# Antibody substitutions against a Veillonella DUF370 protein

The target is a DUF370 domain-containing protein from Veillonella.

Target sequence: MYLDVGFGYKLAVNEIYALLPINILSVKNLALEKRKQGKMIRATKGRKGRSLLLLKNGMVCVSAYTTDEIVNNIHELNIVNRNGGKLDDE

Starting antibody Fv, numbered sequentially along each chain: VH: QVHLVQSGAEVKEPGSSVTVSCKASGGSFRKSVFSWVRQAPGQGLEWMGGIMVLFGFATSAQRFQGRVTFTADESTTTVYMDLSSLRSDDTAVYYCARSDPKEDERTGLPRPSGMDSWGQGTLVTVSS VL: EIVMTQSPATLSLSSGERATLSCRASRSVGKYLAWYQQKPGQAPRLLIYDASKRATGFSARFAGSGSGTEFTLTISSLQSEDSAIYYCQQYNPYLLWTFGQGTKVEIK

Predicted complex (target, then binder):
Amino acid sequence: MYLDVGFGYKLAVNEIYALLPINILSVKNLALEKRKQGKMIRATKGRKGRSLLLLKNGMVCVSAYTTDEIVNNIHELNIVNRNGGKLDDE
Amino acid sequence: QVHLVQSGAEVKEPGSSVTVSCKASGGSFRKSVFSWVRQAPGQGLEWMGGIMVLFGFATSAQRFQGRVTFTADESTTTVYMDLSSLRSDDTAVYYCARSDPKEDERTGLPRPSGMDSWGQGTLVTVSS
Amino acid sequence: EIVMTQSPATLSLSSGERATLSCRASRSVGKYLAWYQQKPGQAPRLLIYDASKRATGFSARFAGSGSGTEFTLTISSLQSEDSAIYYCQQYNPYLLWTFGQGTKVEIK
């Protein structure tokens, strides 16, 4: 299963160690540290970063999606796939 | 089985610092998240913060920011809490606790679980 | 910061009675709610996780329920060894974690 993190960037869900909101100071500092080490993927295309994905290989990815948006995108994809690509008429 | 063994009790003067260690055995140390929780005499539990060992990433509750540091040493499977500028209301038992990340059944994303392993606690007394 | 509020502060009951402990979150924490049991002189023990799942080593007399902002711990037939302080704690992955202030359960 692949997660859309914005702007054509996709991550395998099994590569993710954690998903964190970037508005917390310690999370911002982690992102800056990883950027200095060359261990950061920017999936923001100049927009404000809103979430940080920690990868099992020690890299991080900054997304312009919030943590809620990332979780909702996976949930919506699972619903669409279960319904054969058809939205429920409810 | 995961076992957490903490360093011994300490008596400290106001304005000094303390380091409490917590050695883990069993489980996967590197993938674990460790929390520090304190309890003043006759009071409830207070989450101080924690560390994701894999990233060396620490977060603290706002009231402790600037005074507390959490670190981990993978070679000894030990986590540390350093609390500075001690005052009498820092007198408490300090616990380390571990949680294993789980996979969210709906999304497959990793998420935290409850703190299922606890150290024995370390009494830190700050003389008044 | 999410405030976790427990009630009552103290619950004094006879052996065999049903104990009901409440925990309220100041905003939704989803299912990410744990209950801990702490006896005098001991570290806390994880009792319930994910709001309703019982930890290893606790009898079916302990049941957790709720989601979002309102949670309940029920002890169906109170026994003398259940005398302890019970804490709820939210661990939502996107929030800083917090404990409730505790509910003391006493046997008359």

All structures and binding changes here come from a computational model that evaluates predicted interfaces, and none is measured.

## Heavy-chain L54->Q + F57->N

Both substitutions fall in CDR-H2, where heavy-chain L54 rests against target Y17 and heavy-chain F57 covers target L20, S26, V27 and L30. Predicted affinity decreases sharply. The model cannot place this candidate reliably, perhaps because polar amides are poor replacements on a largely hydrophobic surface.

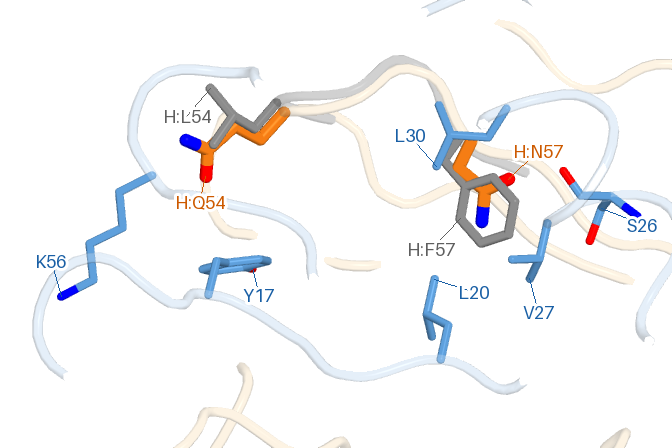
Heavy-chain L54->Q + F57->N, with old side chains gray, new ones orange, and target Y17, L20, S26, V27, L30 and K56 blue. Only one of the repeated predictions is pictured each time, with dashes for its possible hydrogen bonds; the text goes by what most predictions agree on, which may be fewer bonds.

## Heavy-chain M52->A + L54->Y + F57->Q

This candidate changes the same two positions along with heavy-chain M52, which lies against target Y17 and A18. The result is a large decrease in predicted affinity, with no trustworthy pose. Shortening the methionine and removing the phenylalanine ring could each cost nonpolar packing.

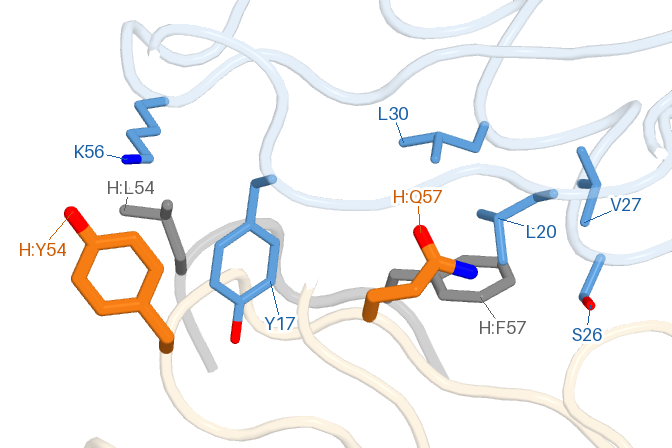
Heavy-chain L54->Y + F57->Q near target Y17, L20, S26, V27 and L30.

## Heavy-chain A58->I

Heavy-chain A58, also in CDR-H2, only grazes target S26. Predicted affinity increases, and this candidate becomes the template.

The isoleucine makes no more contact than the alanine did. Elsewhere, heavy-chain P101 picks up target Y17, while heavy-chain R106 and light-chain Y94 lose their packing against target H75 and V71, respectively. The contacts do not explain the gain, which may reflect an indirect effect on the loop.

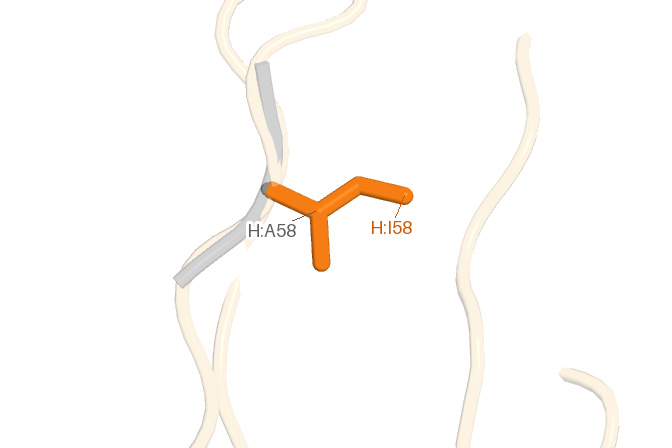
Heavy-chain A58->I, with no target residue near enough to draw.

## Heavy-chain F55->W + F57->Y + K102->V

Heavy-chain F55 sits among target Y17, K34, L54 and G58, and heavy-chain F57 occupies its patch around target L20 and L30. Heavy-chain K102, in CDR-H3, has no stable partner. Predicted affinity decreases steeply, and no dependable pose emerges. Even ring-for-ring exchanges can be disruptive, although none of the three substitutions can be singled out.

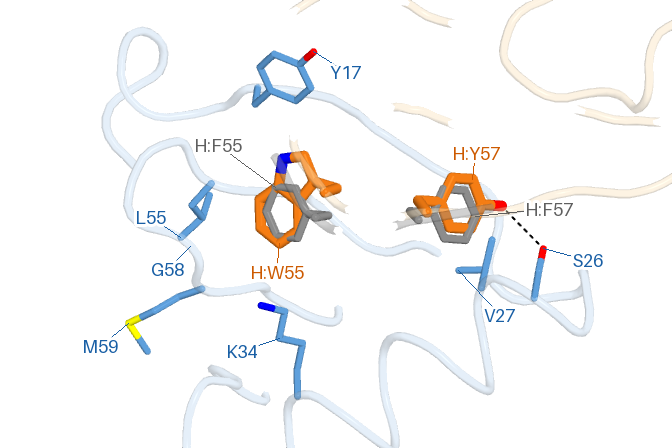
Heavy-chain F55->W + F57->Y beside target Y17, S26, V27, K34 and G58.

## Heavy-chain L54->F + F55->W + P110->Q

In the template, heavy-chain L54 and F55 flank target Y17, with the phenylalanine also reaching target K34, L54 and G58. Heavy-chain P110, in CDR-H3, lies along target I16, Y17 and A18. Predicted affinity increases, so all three substitutions carry forward.

The pose shifts. Heavy-chain F54 meets target N57, G58 and L87, while heavy-chain W55 packs against target Y17, L54, G58 and L87 and hydrogen-bonds to the backbone of target L55. Heavy-chain Q110 pairs backbone to backbone with target Y17 and touches target G84 and G85. The target's C-terminal tail also gains a salt bridge from D89 to heavy-chain R30.

Tryptophan supplies a ring NH that phenylalanine lacks, and glutamine a backbone NH that proline lacks. Both plausibly help, but the credit belongs to the set.

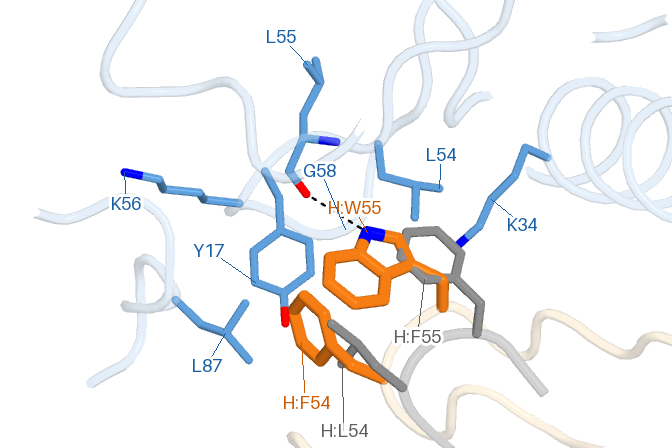
Heavy-chain L54->F + F55->W among target Y17, K34, L54, L55, G58 and L87.

## Heavy-chain I58->V + Q110->D

Heavy-chain I58 merely brushes target S26, whereas heavy-chain Q110 engages target Y17, G84 and G85. Here predicted affinity decreases markedly.

The valine remains peripheral, but the aspartate loses the backbone bond and hardly reaches target Y17. The salt bridge to the tail also goes. Aspartate still has a backbone NH, so its short, charged side chain may be the problem, though the valine could contribute.

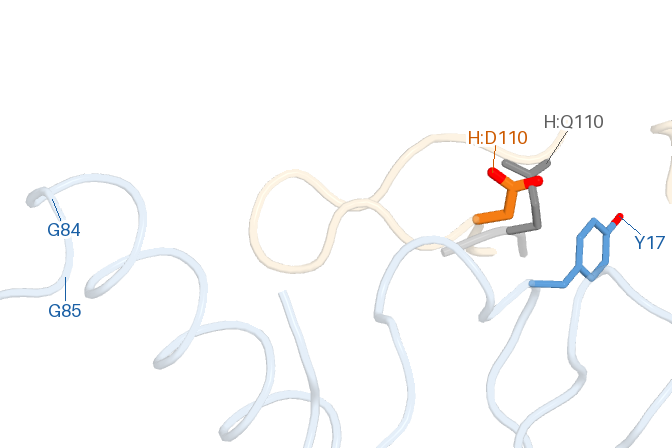
Heavy-chain Q110->D with target Y17, G84 and G85.

## Heavy-chain R30->N + F57->L + T107->M

Heavy-chain R30, in CDR-H1, pairs with target D89, and heavy-chain T107, in CDR-H3, touches target V71. Heavy-chain F57 spans target L20, S26, V27 and L30. A large decrease in predicted affinity follows.

The asparagine finds no partner, and the leucine keeps the helical residues but misses target L20. The methionine adds target I74, apparently too little to offset a lost charge pair and a missing ring.

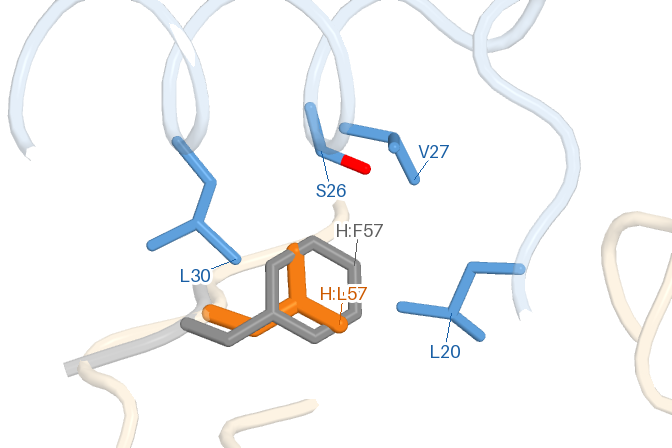
Heavy-chain F57->L against target L20, S26, V27 and L30.

## Heavy-chain R30->Y + F54->H + W55->E

These substitutions replace heavy-chain R30, the partner of target D89, and the two heavy-chain rings around target G58 and L87. Predicted affinity decreases substantially.

The pose moves, and neither the tyrosine nor the histidine holds a contact. The glutamate still touches target Y17 and L54 but loses the bond to the target L55 backbone. It cannot donate that bond, and a carboxylate probably suits this nonpolar site poorly.

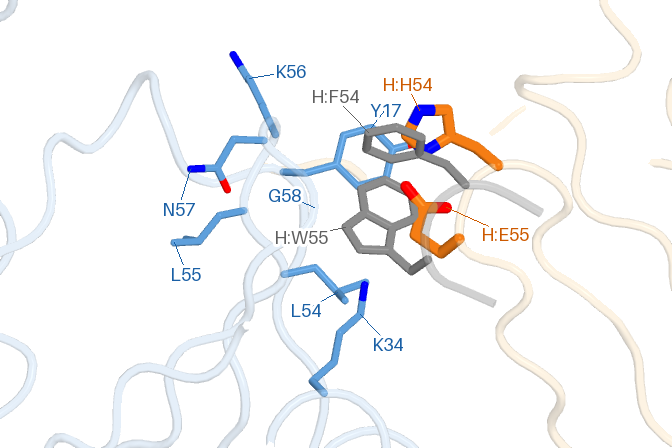
Heavy-chain F54->H + W55->E near target Y17, K34, L54, L55, N57 and G58.

## Heavy-chain F57->V

This time heavy-chain F57 changes alone. Its ring bridges L20 on a target strand and S26, V27 and L30 on a target helix. Predicted affinity decreases sharply.

Valine retains target L20 and L30 but loses S26 and V27, and the pose shifts, breaking the salt bridge to the tail. Hydrophobicity alone seems insufficient here: the patch appears to need a broad side chain.

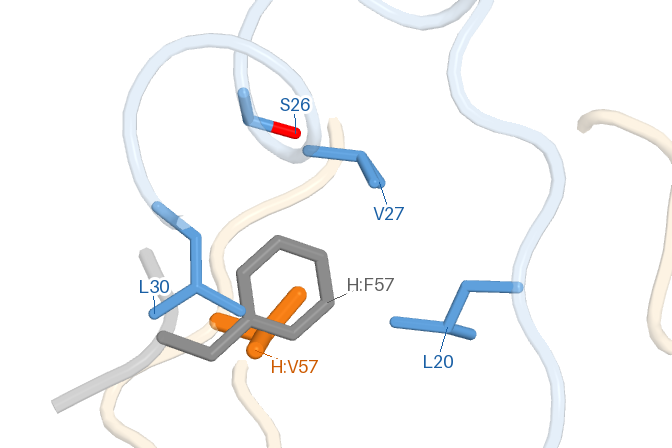
Heavy-chain F57->V facing target L20, S26, V27 and L30.

## Heavy-chain I58->Y + T107->M + light-chain Y94->H

Heavy-chain I58 skims target S26, heavy-chain T107 touches target V71, and light-chain Y94, in CDR-L3, rests on target P21 and T67. The candidate shows a large decrease in predicted affinity.

Locally, little looks worse. The new tyrosine stays peripheral, the methionine adds target I74, and the histidine adds target L19. The pose shifts, however, and heavy-chain contacts with target G58, G85 and D89 disappear, which may matter more.

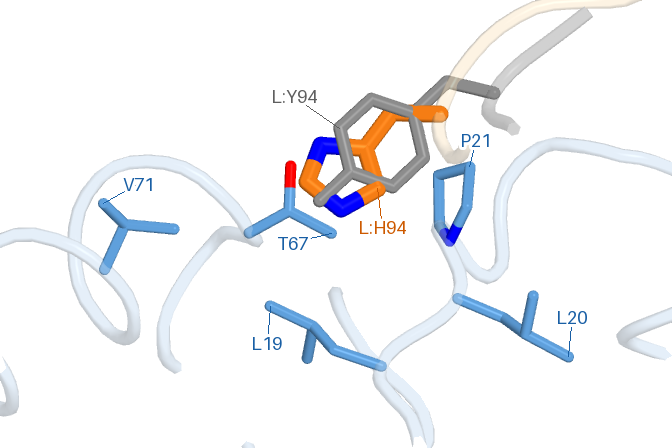
Light-chain Y94->H with target L19, L20, P21, T67 and V71.

## Heavy-chain P101->M + K102->V

In CDR-H3, heavy-chain P101 now barely reaches target Y17, and heavy-chain K102 has no lasting contact. Predicted affinity increases, making this the new template.

The methionine packs against target Y17, while the valine makes no steady contact. Heavy-chain M52 and F54 also close onto target Y17, and heavy-chain W55 reaches target L30. Better burial of the target tyrosine is a likely reason, though the two substitutions are not separated. The gain comes despite losing the bonds to target G85 and D89, so those tail contacts look dispensable.

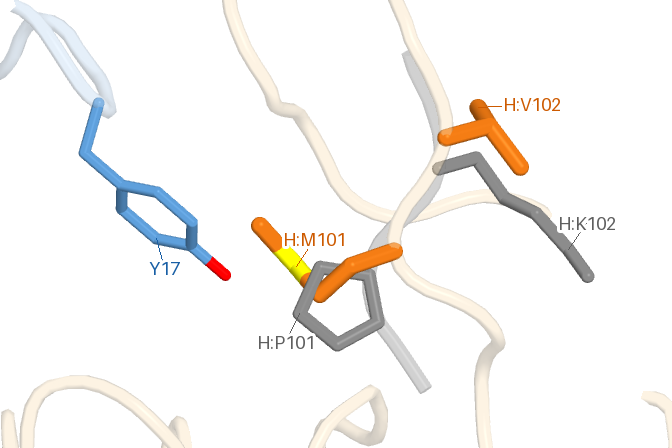
Heavy-chain P101->M + K102->V beside target Y17.

## Heavy-chain F57->D + R106->V + T107->F

Heavy-chain F57 covers its usual patch, while heavy-chain T107 packs against target V71 and heavy-chain R106 just brushes it. Predicted affinity decreases heavily.

The aspartate scarcely touches target L20, S26, V27 or L30, and heavy-chain M52 and F54 let go of target Y17. The valine grazes target I74 and H75, and the new phenylalanine settles on I74. A small, charged residue at the hydrophobic patch is the likeliest cause.

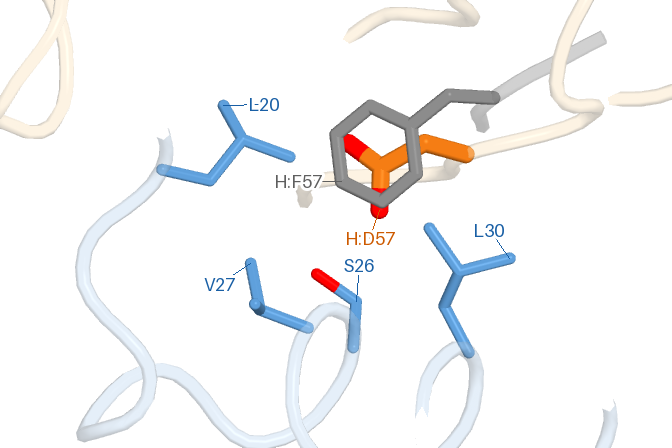
Heavy-chain F57->D opposite target L20, S26, V27 and L30.

## Light-chain Y94->I

In this template, light-chain Y94 stretches from target L19 and P21 on a strand to T67 and V71 on a helix. Replacing it decreases predicted affinity.

Isoleucine trades those contacts for target L20, although neighboring light-chain P93 picks up target P21. The shorter, branched side chain apparently cannot bridge strand and helix as the ring does.

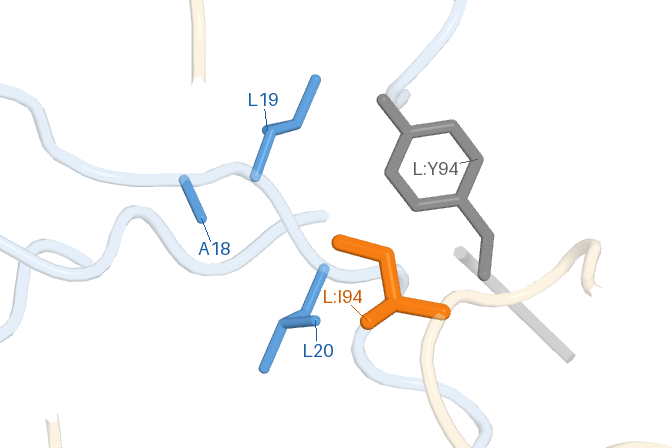
Light-chain Y94->I near target A18, L19 and L20, with the old binder superposed on the new pose.

## Heavy-chain F54->Y + light-chain Y94->L + L96->G

Heavy-chain F54 leans on target Y17, light-chain Y94 spans target L19, P21, T67 and V71, and light-chain L96 touches target I24. Predicted affinity decreases.

The new tyrosine moves to target N57 and G58 and hydrogen-bonds to the target K56 backbone. The leucine keeps only target P21, and the glycine holds nothing. The added bond probably cannot repay the lost packing.

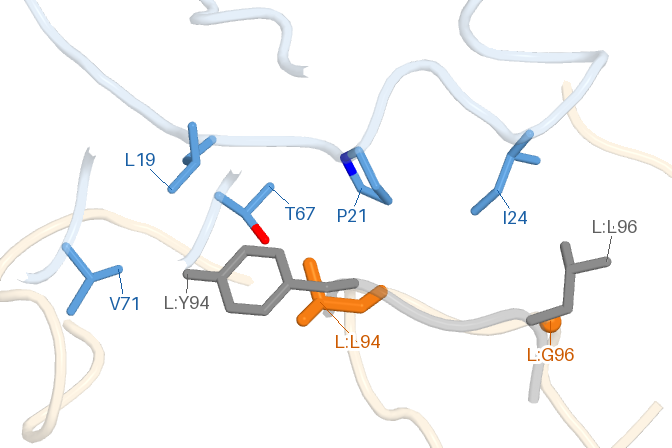
Light-chain Y94->L + L96->G with target L19, P21, I24, T67 and V71.

## Heavy-chain F57->M + M101->I + L109->K

Along with heavy-chain F57 at its patch, this candidate replaces heavy-chain M101, against target Y17, and heavy-chain L109, against target I16, A18 and I74. There is a steep decrease in predicted affinity, and the pose is too uncertain to read. Burying a lysine among nonpolar residues could be costly, as could either of the other substitutions.

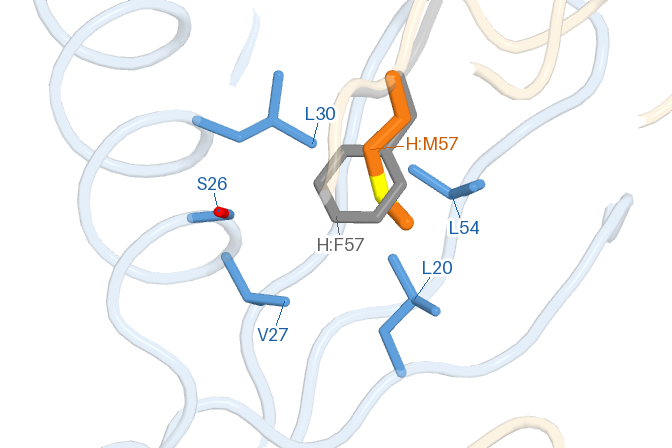
Heavy-chain F57->M near target L20, S26, V27, L30 and L54, with the variant superposed on the template's pose.

## Heavy-chain M52->I + W55->D + T59->H

Heavy-chain M52 touches target Y17 and L54, and heavy-chain T59 grazes target S26. Heavy-chain W55 is nestled among target Y17, L30, K34, L54, G58, M59 and V60, bonded to the target L55 backbone. Predicted affinity decreases greatly.

The aspartate forms a salt bridge with target K34 but keeps only target L54 as a packing partner. The isoleucine disengages, and the histidine stays marginal. A charge pair seems a poor exchange for a filled pocket.

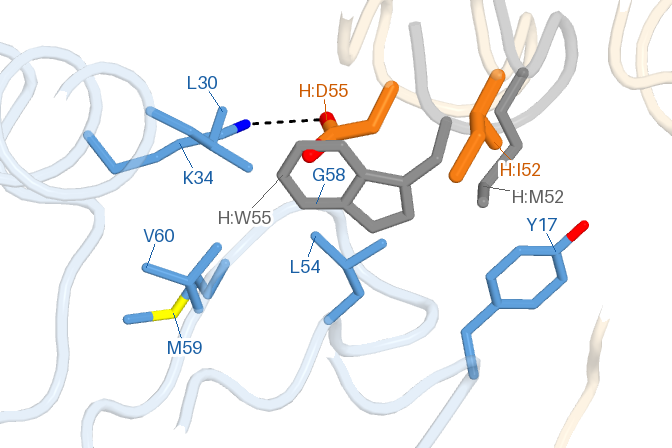
Heavy-chain M52->I + W55->D among target Y17, L30, K34, L54, G58, M59 and V60.

## Heavy-chain F57->W

The heavy-chain F57 ring over target L20, S26, V27 and L30 is enlarged. Predicted affinity is essentially unchanged, and the template stays.

Tryptophan covers the same patch and adds hydrogen bonds to target S26, including its backbone. Meanwhile, heavy-chain M52 and F54 lose target Y17, and heavy-chain W55 loses target L30, so gains and losses may cancel.

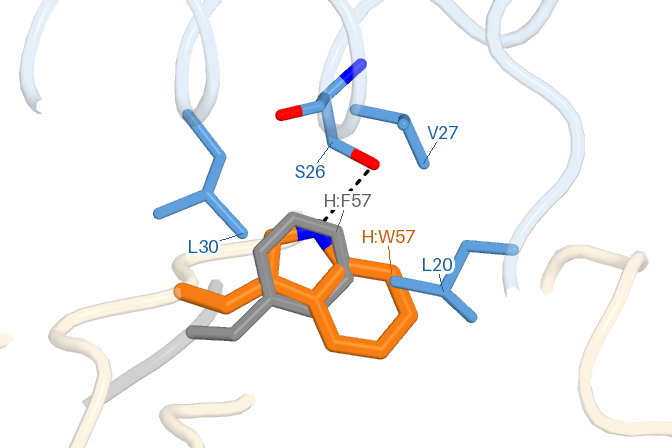
Heavy-chain F57->W over target L20, S26, V27 and L30.

## What the predictions favor

The best design carries heavy-chain L54->F + F55->W + A58->I + P101->M + K102->V + P110->Q. Its predicted affinity increases greatly over the start, and its interface is modelled with confidence.

Final sequence: VH: QVHLVQSGAEVKEPGSSVTVSCKASGGSFRKSVFSWVRQAPGQGLEWMGGIMVFWGFITSAQRFQGRVTFTADESTTTVYMDLSSLRSDDTAVYYCARSDMVEDERTGLQRPSGMDSWGQGTLVTVSS VL: EIVMTQSPATLSLSSGERATLSCRASRSVGKYLAWYQQKPGQAPRLLIYDASKRATGFSARFAGSGSGTEFTLTISSLQSEDSAIYYCQQYNPYLLWTFGQGTKVEIK

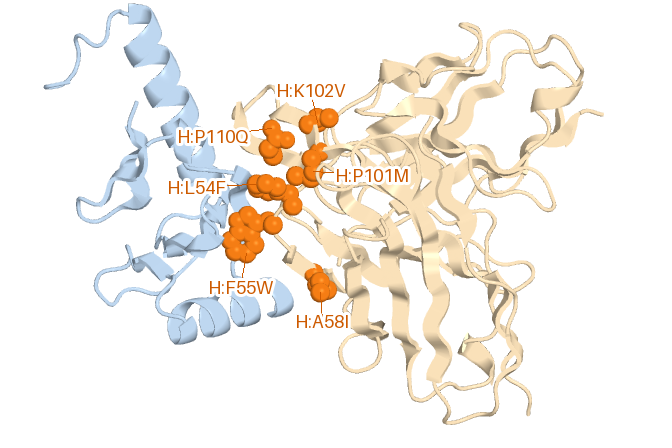
The final complex, with the target pale blue, the binder pale orange, and side chains that differ from the start as orange spheres.

The predictions favor surrounding target Y17 with nonpolar side chains, here heavy-chain M52, F54, W55 and M101, while heavy-chain Q110 pairs with its backbone. At heavy-chain position 55, tryptophan fills the adjoining pocket and donates a hydrogen bond. Heavy-chain position 57 calls for phenylalanine or tryptophan over target L20 and the nearby helix. Tyrosine there is doubtful, since its two companion substitutions are tolerated in other candidates.

Light-chain Y94 is worth keeping as a ring that bridges strand and helix, and isoleucine is favored over alanine at heavy-chain position 58, for unclear reasons. Heavy-chain L109 and light-chain L96 add hydrophobic packing, though neither is changed alone.

The predictions disfavor shrinking the aromatic anchors, and every candidate with an acid at heavy-chain position 55, 57 or 110 fares poorly. A new salt bridge or hydrogen bond is unlikely to be worth the loss of nonpolar packing.